The binder covered a surface of guanine deaminase where several loops met the ends of neighbouring helices, presenting a mixture of hydrophobic side chains, charged groups and exposed backbone. The binder itself was a three-helix minibinder of 94 residues.

Target sequence: MDKTNFMRRAIEISRREMLEHGAAPFGAVVVKDGKIVGEGCNHVVNRHDPTSHGEIEAIRDAGRNLGTWDLSGCDLYTTCEPCEMCVAAMFWAGIDTLYYANTLADAEALGFDLQPLRDMVRADLHERALPTERLLAAEAREVLDLWTTQPNFDTFQG

Starting binder sequence: SSDEEEEKQRAKSKELLRQIKKQIKGLKKTIKGVKKLVKEDPGDKGAKKYLKTLQDFLEPLKEAVEDVKEMIKDGDFSNYYKQLRKSMQFSAFM

A model of the two together, with the target as the first chain:
């Protein structure tokens, strides 16, 4: 299948989920070796999960289907330019290439506004609008110290 | 200074108010479009559910407009983050 067909699949997912289940029409697919290995659509409202964007669901589905958290070698096709949460998820997943169709300007015309999210993510810790407190740092540090003595610690060091 | 901090909070709140009003305008346009689709195919249950969801997002935005106006009027910005979160509910739907 070519790139156009993968994007068409993401668009069809968005259409189907909106028309059949009332989901927001934001669909995504994850592709590896010319095959769709994960699919997703927005389920924020129906699953009561503010992180359930189409890209997040497609990444989760691909990880489950492939049996790995490492999605390097995969591309992601999404129907709308992603928010910063989904970009971070793609980075941690190791997605090689992002393909998108609608822009953030297109979404903004419908009443969405991502600027407060962008401002929040880009601000330094105590400059964010999110009230933030450091708490029980010494007790939390003891767990990190213990972790360094565990048999599998070296697998995280590479 | 406290005057400098109050002026920063007032400016942030005025920008938040502008952002919420822009969101309401866009959401109303989206609702109008979906209403037309429902009228053209009244048996489309998915479109009806989507319409209801959009309408449910509109009321929190309207409430946030009034609350932010009151914050600016009173010079009491302690609820800024609460109103920011309320205004972002629709955008989280993206």
């Amino acid at each position: 299948m070519d790139k156009t067909n993968f994007m068409r699949r993401a668009i069809e997912i968005s259409r189907r989920e909106m028309l059949e289940h009332g989901a927001a029409p934001f669909g995504a697919v994850v592709v590896k070796d010319g095959k769709i290995v994960g699919e997703g659509c927005n389920h924020v409202v129906n699953r009561h999960d503010p992180t359930s964007h189409g890209e997040i669901e497609a990444i989760r589905d691909a990880g489950r289907n492939l049996g790995t958290w490492d999605l390097s070698g995969c591309d992601l096709y999404t129907t709308c330019e992603p928010c910063e949460m989904c970009v971070a998820a793609m980075f941690w997943a190791g997605i090689d290439t992002l393909y998108y169709a609608n822009t953030l300007a297109d979404a903004e015309a419908l009443g969405f506004d991502l600027q407060p999210l962008r401002d929040m993510v880009r601000a330094d810790l105590h400059e964010r609008a999110l009230p933030t407190e450091r708490l029980l740092a010494a007790e939390a540090r003891e767990v990190l110290d213990l972790w360094t003595t565990q048999p599998n610690f070296d697998t995280f060091q590479g | 200074s406290s005057d400098e901090e109050e002026e920063k909070q007032r400016a942030k709140s005025k920008e938040l108010l502008r952002q919420i009003k822009k969101q309401i305008k866009g959401l109303k346009k989206t609702i109008k479009g979906v209403k037309k689709l429902v009228k053209e195919d009244p048996g489309d249950k998915g479109a009806k559910k989507y319409l209801k969801t959009l309408q449910d997002f509109l009321e929190p935005l309207k409430e946030a407009v009034e609350d932010v106006k009151e914050m600016i009027k009173d010079g009491d910005f302690s609820n800024y983050y609460k109103q920011l979160r309320k205004s972002m509910q629709f955008s989280a739907f993206m």

All structures and binding outcomes described here were computed predictions, and none was measured. Each variant was made from, and compared with, the best design up to that point, called the template.

With aspartate 44 to asparagine, the binder was expected to bind more tightly. This loop residue only grazed the target's Leu19 in either form. The change removed a negative charge at little cost in shape, but the contacts did not explain the gain. Asn44 was carried forward.

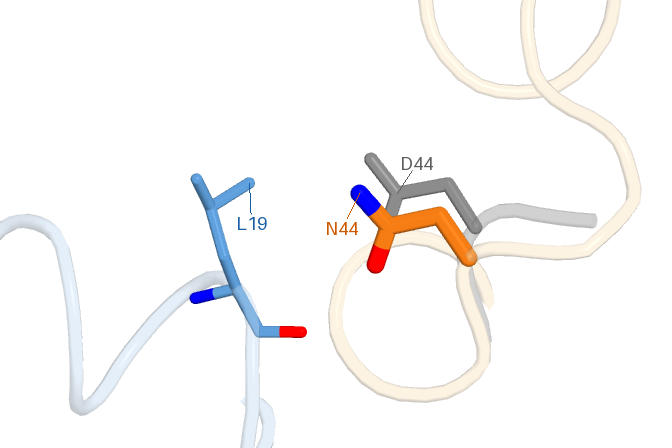
Aspartate 44 to asparagine beside target Leu19, with the old side chain in gray, the new one in orange and the target in blue. The close-ups each come from a single predicted structure, whose polar contacts are dashed; some don't hold up in repeat predictions, and the text doesn't count them.

In the presence of leucine 27 to arginine, predicted binding appeared greatly diminished. Leu27, in the first helix, had shared a backbone hydrogen bond with target Leu110, and the variant could not be placed reliably on the target. Arginine has the same backbone groups, so its long, charged side chain was presumably at fault. Leu27 stayed.

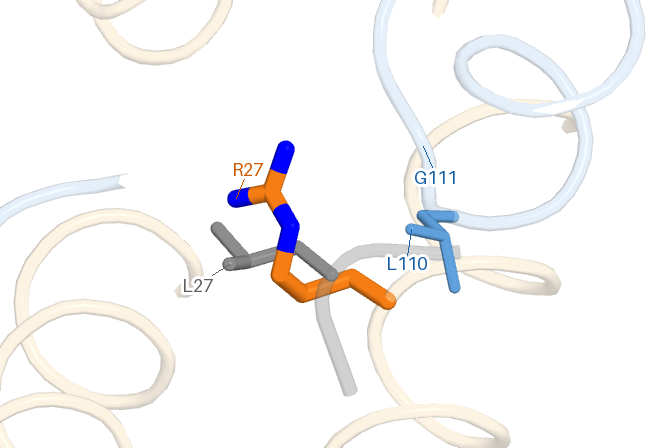
Leucine 27 to arginine, with target Leu110 and Gly111.

Once phenylalanine 90 to alanine was introduced, the modelled interaction weakened sharply. The ring, on the third helix, had rested against target Gly111 and Phe112, and without it no dependable binding arrangement emerged. A methyl group probably could not cover that surface, and the change was dropped.

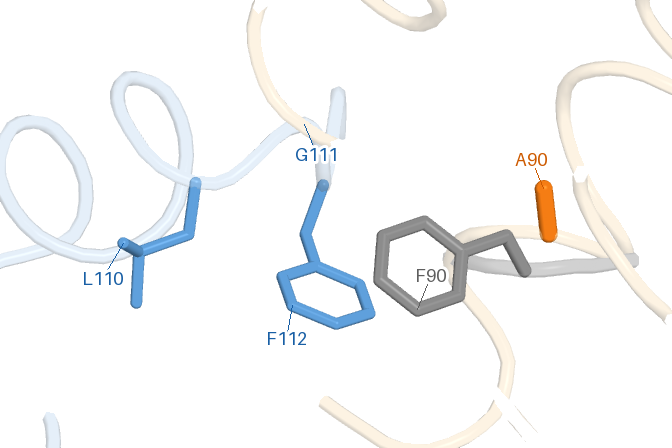
Phenylalanine 90 to alanine, with target Leu110, Gly111 and Phe112.

Changing glutamine 23 to isoleucine together with tyrosine 81 to phenylalanine was predicted to compromise binding. In the first helix, Gln23 had touched target Gly111 and Asp113, whereas Ile23 reached only Asp113. In the third, Phe81 kept the tyrosine's contacts with target Ala129, Leu130 and Pro131. Losing either the amide or the hydroxyl could have mattered, and neither change was kept.

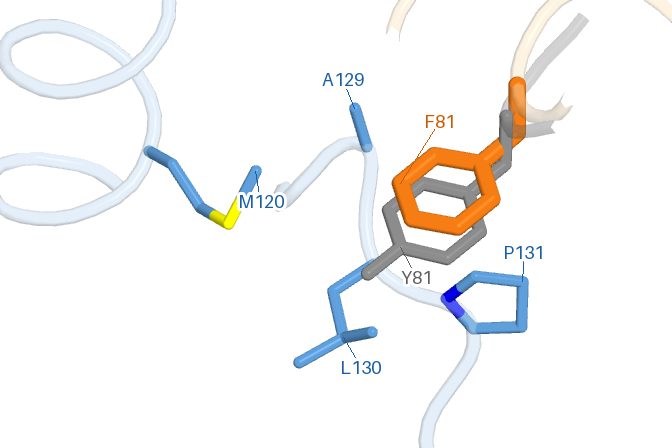
Tyrosine 81 to phenylalanine, with target Met120, Ala129, Leu130 and Pro131.

Following phenylalanine 90 to methionine, the target was expected to be bound less well than by the template. Met90 still lay against target Gly111 and Phe112, and binder Tyr81 gained target Met120. However, binder Leu27 lost its hydrogen bond, and binder Tyr50 left target Gly22 and Pro25. A flexible chain seemed only a partial substitute for a flat ring, so Phe90 remained.

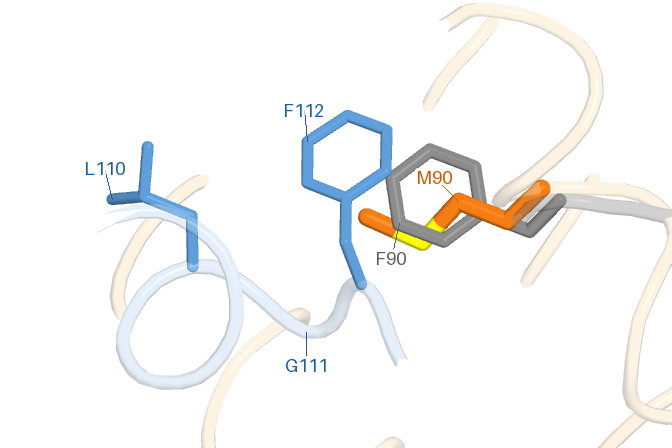
Phenylalanine 90 to methionine, with target Leu110, Gly111 and Phe112.

With glutamine 19 to arginine, the binder was expected to bind much more tightly. From the first helix, Gln19 had only brushed target Asp113 and Pro116. Arg19 formed a salt bridge with that aspartate and lay against target Gln115. Its longer reach and positive charge probably accounted for the gain, and it joined Asn44 in the template.

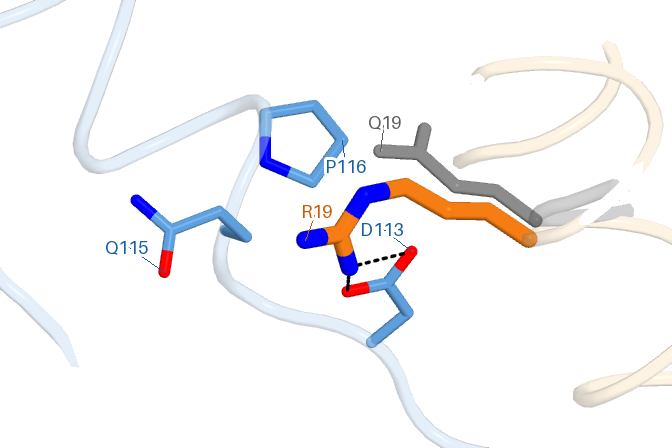
Glutamine 19 to arginine, with target Asp113, Gln115 and Pro116.

In the presence of phenylalanine 90 to threonine, computed binding appeared much reduced. The small, polar side chain scarcely reached target Gly111 and Phe112. Binder Met88 gained target Leu117, but binder Phe57 and Met94 lost target Val45 and Cys80, respectively, suggesting that the binder sat differently without the ring. The template was unchanged.

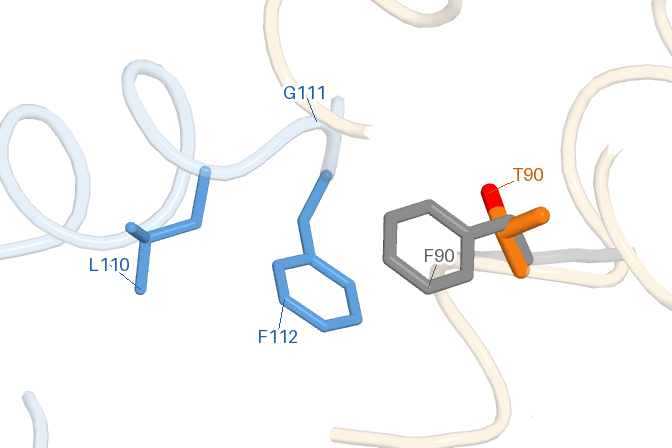
Phenylalanine 90 to threonine, with target Leu110, Gly111 and Phe112.

Once phenylalanine 90 to alanine was introduced into the template carrying Arg19, the predicted interaction again weakened greatly. Ala90 retained only a glancing touch on target Phe112. Its neighbours Met88, Ser91 and Phe93 found new contacts, while binder Lys49, Phe57 and Met94 gave some up. Arg19 apparently could not make up for the missing ring, and the variant was set aside.

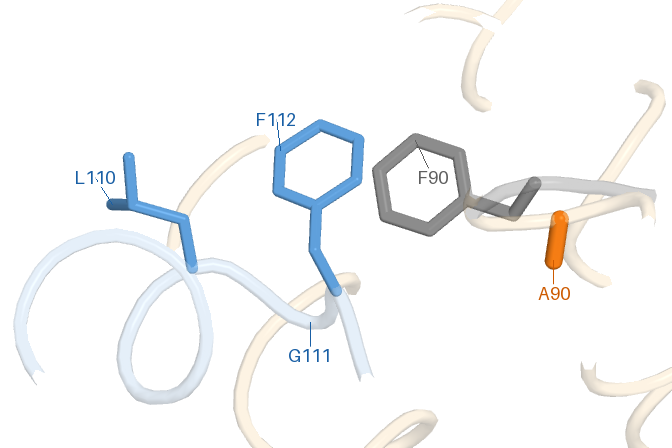
Phenylalanine 90 to alanine, shown against target Leu110, Gly111 and Phe112.

Changing phenylalanine 57 to isoleucine was predicted to compromise binding severely. Phe57 had reached from the second helix to target Val45, whereas Ile57 made no lasting contact. Along the same helix, Lys49 and Tyr50 lost target Gly22, and Tyr50 also lost target Met18. The shorter, branched side chain probably left this helix poorly supported, so Phe57 was retained.

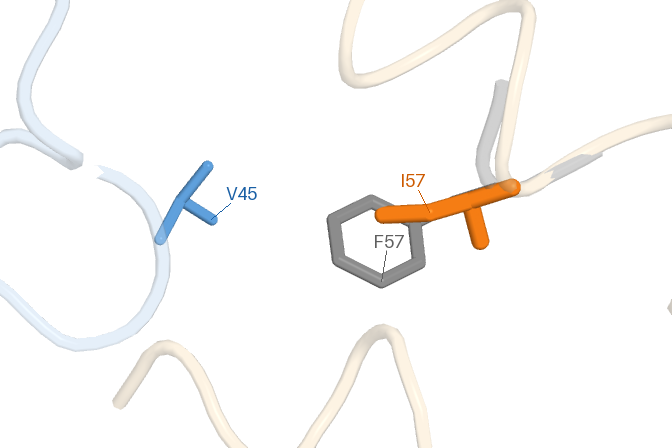
Phenylalanine 57 to isoleucine, with target Val45.

Following phenylalanine 90 to valine, the target was expected to be bound far worse than by the template. Val90 touched target Phe112 but no longer Gly111, and the surrounding contacts shifted as they had with threonine. Hydrophobicity without size therefore seemed insufficient, and valine was not adopted.

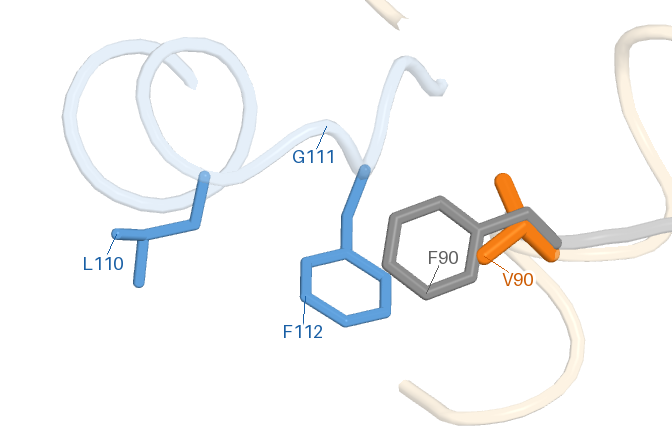
Phenylalanine 90 to valine, with target Leu110, Gly111 and Phe112.

With glycine 46 to arginine, the binder was expected to bind far less tightly. Gly46, in the second helix, had skimmed the target from Met18 to Gly22. Arg46 hydrogen-bonded to the backbone of target Leu19 and pressed against it and Glu20. Meanwhile binder Lys49 and Tyr50 lost target Gly22, and Tyr50 lost target Pro25. The added bulk may have wedged the helix away, and glycine stayed.

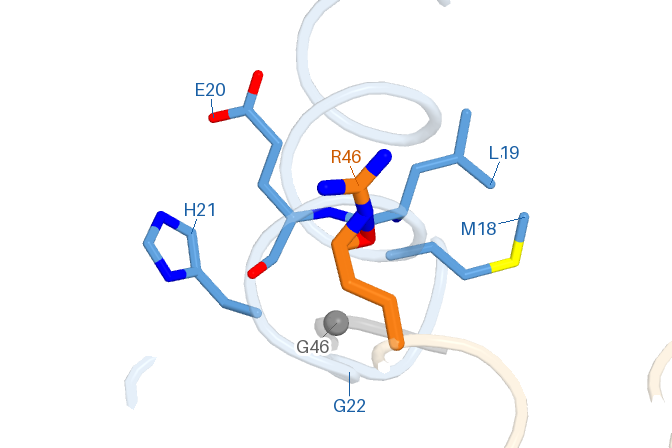
Glycine 46 to arginine, with target Met18 through Gly22.

In the presence of arginine 19 to histidine, predicted binding appeared diminished. A hydrogen bond replaced the salt bridge to target Asp113, and contact with target Gln115 disappeared. Binder Gln23 also lost a hydrogen bond to target Gly111. A new salt bridge from binder Lys22 to target Glu108 apparently did not compensate, so Arg19 was kept.

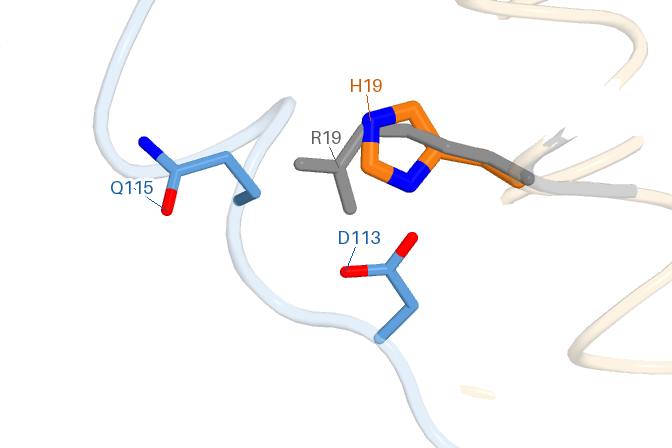
Arginine 19 to histidine, with target Asp113 and Gln115.

Once lysine 49 to leucine was introduced, the modelled interaction persisted essentially unaltered. Both side chains leaned from the second helix onto target Gly22, suggesting that this contact needed no charge. The template kept Lys49.

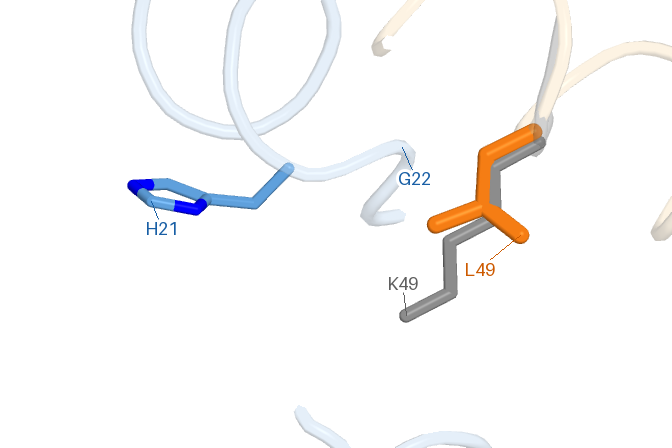
Lysine 49 to leucine, with target His21 and Gly22.

Changing serine 91 to methionine was predicted to impair binding greatly. Ser91, in the third helix, had hydrogen-bonded to the backbone of target Asp113. Met91 instead spread over the target from Gly111 to Leu114, while binder Gln23 lost its hold on that stretch. Broader packing probably could not repay the lost hydrogen bonds and crowding, and serine remained.

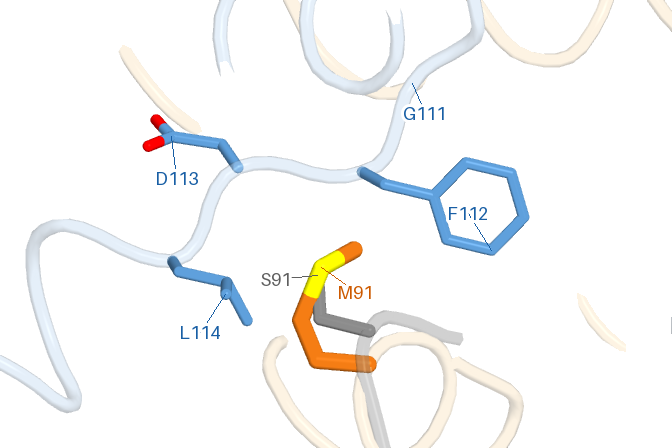
Serine 91 to methionine, with target Gly111 through Leu114.

Following tyrosine 50 to phenylalanine and phenylalanine 90 to tyrosine, the target was expected to be bound better than by the template. Phe50 kept target Met18, Gly22 and Pro25 and added Ala23, a largely nonpolar setting. Tyr90 preserved the ring contacts and also reached target Leu110, hydrogen-bonding to its backbone. Binder Gln23 lost its hydrogen bond to target Gly111, and binder Met94 left target Cys80. Neither change was tested alone, so neither could take the credit, and both entered the template.

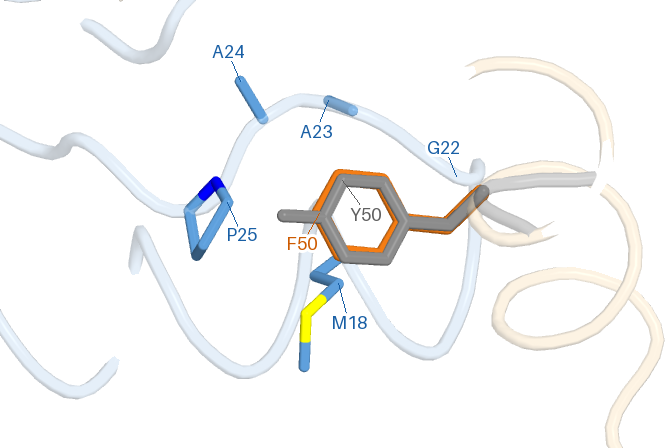
Tyrosine 50 to phenylalanine, with target Met18 and Gly22 through Pro25.

With arginine 19 to histidine in this new template, the binder was expected to bind less tightly. His19 kept contact with target Gln115 this time, but again traded the salt bridge to target Asp113 for a hydrogen bond. Since histidine is shorter and mostly neutral, this pointed to the charge pairing as arginine's advantage. Arg19 stayed.

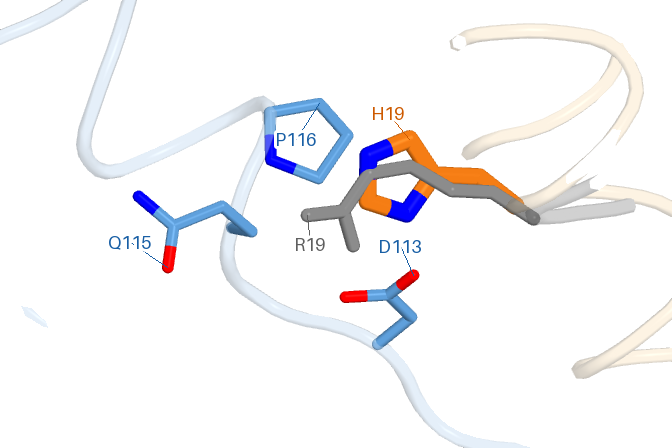
Arginine 19 to histidine, with target Asp113, Gln115 and Pro116.

Once tyrosine 90 to glutamine was introduced, the predicted interaction weakened sharply. Gln90 hydrogen-bonded to the backbone of target Gly111 and touched Phe112 but lost Leu110, and binder Phe50 lost target Ala23. A hydrogen bond without the ring seemed inadequate, and Tyr90 was retained.

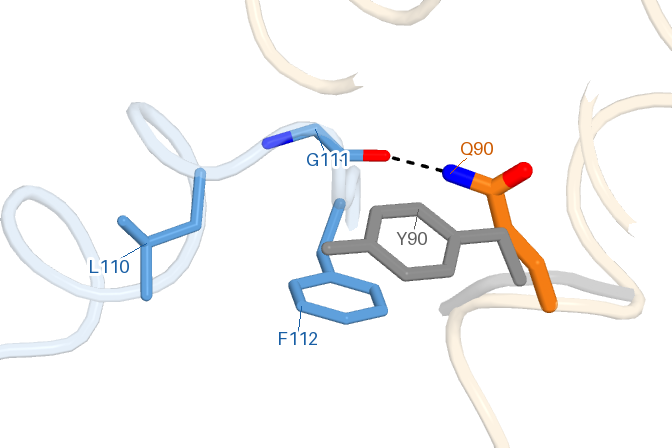
Tyrosine 90 to glutamine, with target Leu110, Gly111 and Phe112.

The best design overall combined glutamine 19 to arginine, aspartate 44 to asparagine, tyrosine 50 to phenylalanine and phenylalanine 90 to tyrosine. It was predicted to bind far better than the starting binder, with a confidently modelled interface.

Final binder sequence: SSDEEEEKQRAKSKELLRRIKKQIKGLKKTIKGVKKLVKEDPGNKGAKKFLKTLQDFLEPLKEAVEDVKEMIKDGDFSNYYKQLRKSMQYSAFM

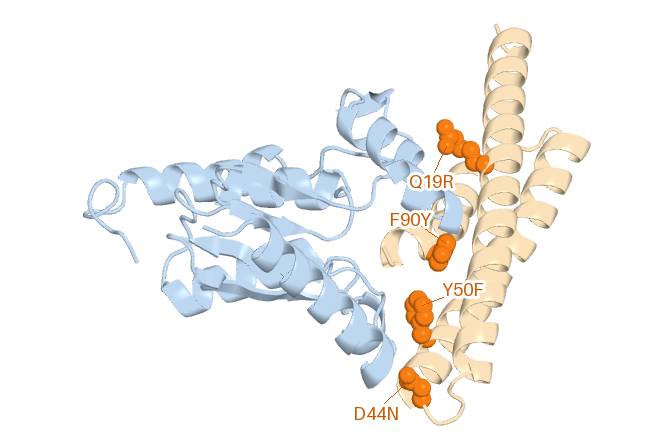
The final complex, with the target in pale blue, the binder in pale orange and the side chains that differ from the start as orange spheres.

The predictions favored an aromatic ring at binder position 90, over target Gly111 and Phe112, and arginine at position 19, paired with target Asp113. Along the second helix they favored glycine at 46 and phenylalanine at 57, with asparagine at 44 in the preceding loop, while position 49 accepted lysine or leucine. Phe50 and Tyr90 were favored as a pair. Position 91 was better served by a small hydrogen-bonding serine than by methionine. The binder's tip, Ala92 to Met94, made backbone hydrogen bonds to target Asn42 and His53 amid hydrophobic packing, and binder Leu84 and Met88 covered target Pro116, though none of these positions was varied. The predictions disfavored nonaromatic residues at 90, histidine at 19, isoleucine at 57, arginine at 27, and Ile23 combined with Phe81. They also disfavored the bulky replacements at 46 and 91, which gained contacts of their own while their neighbours lost theirs.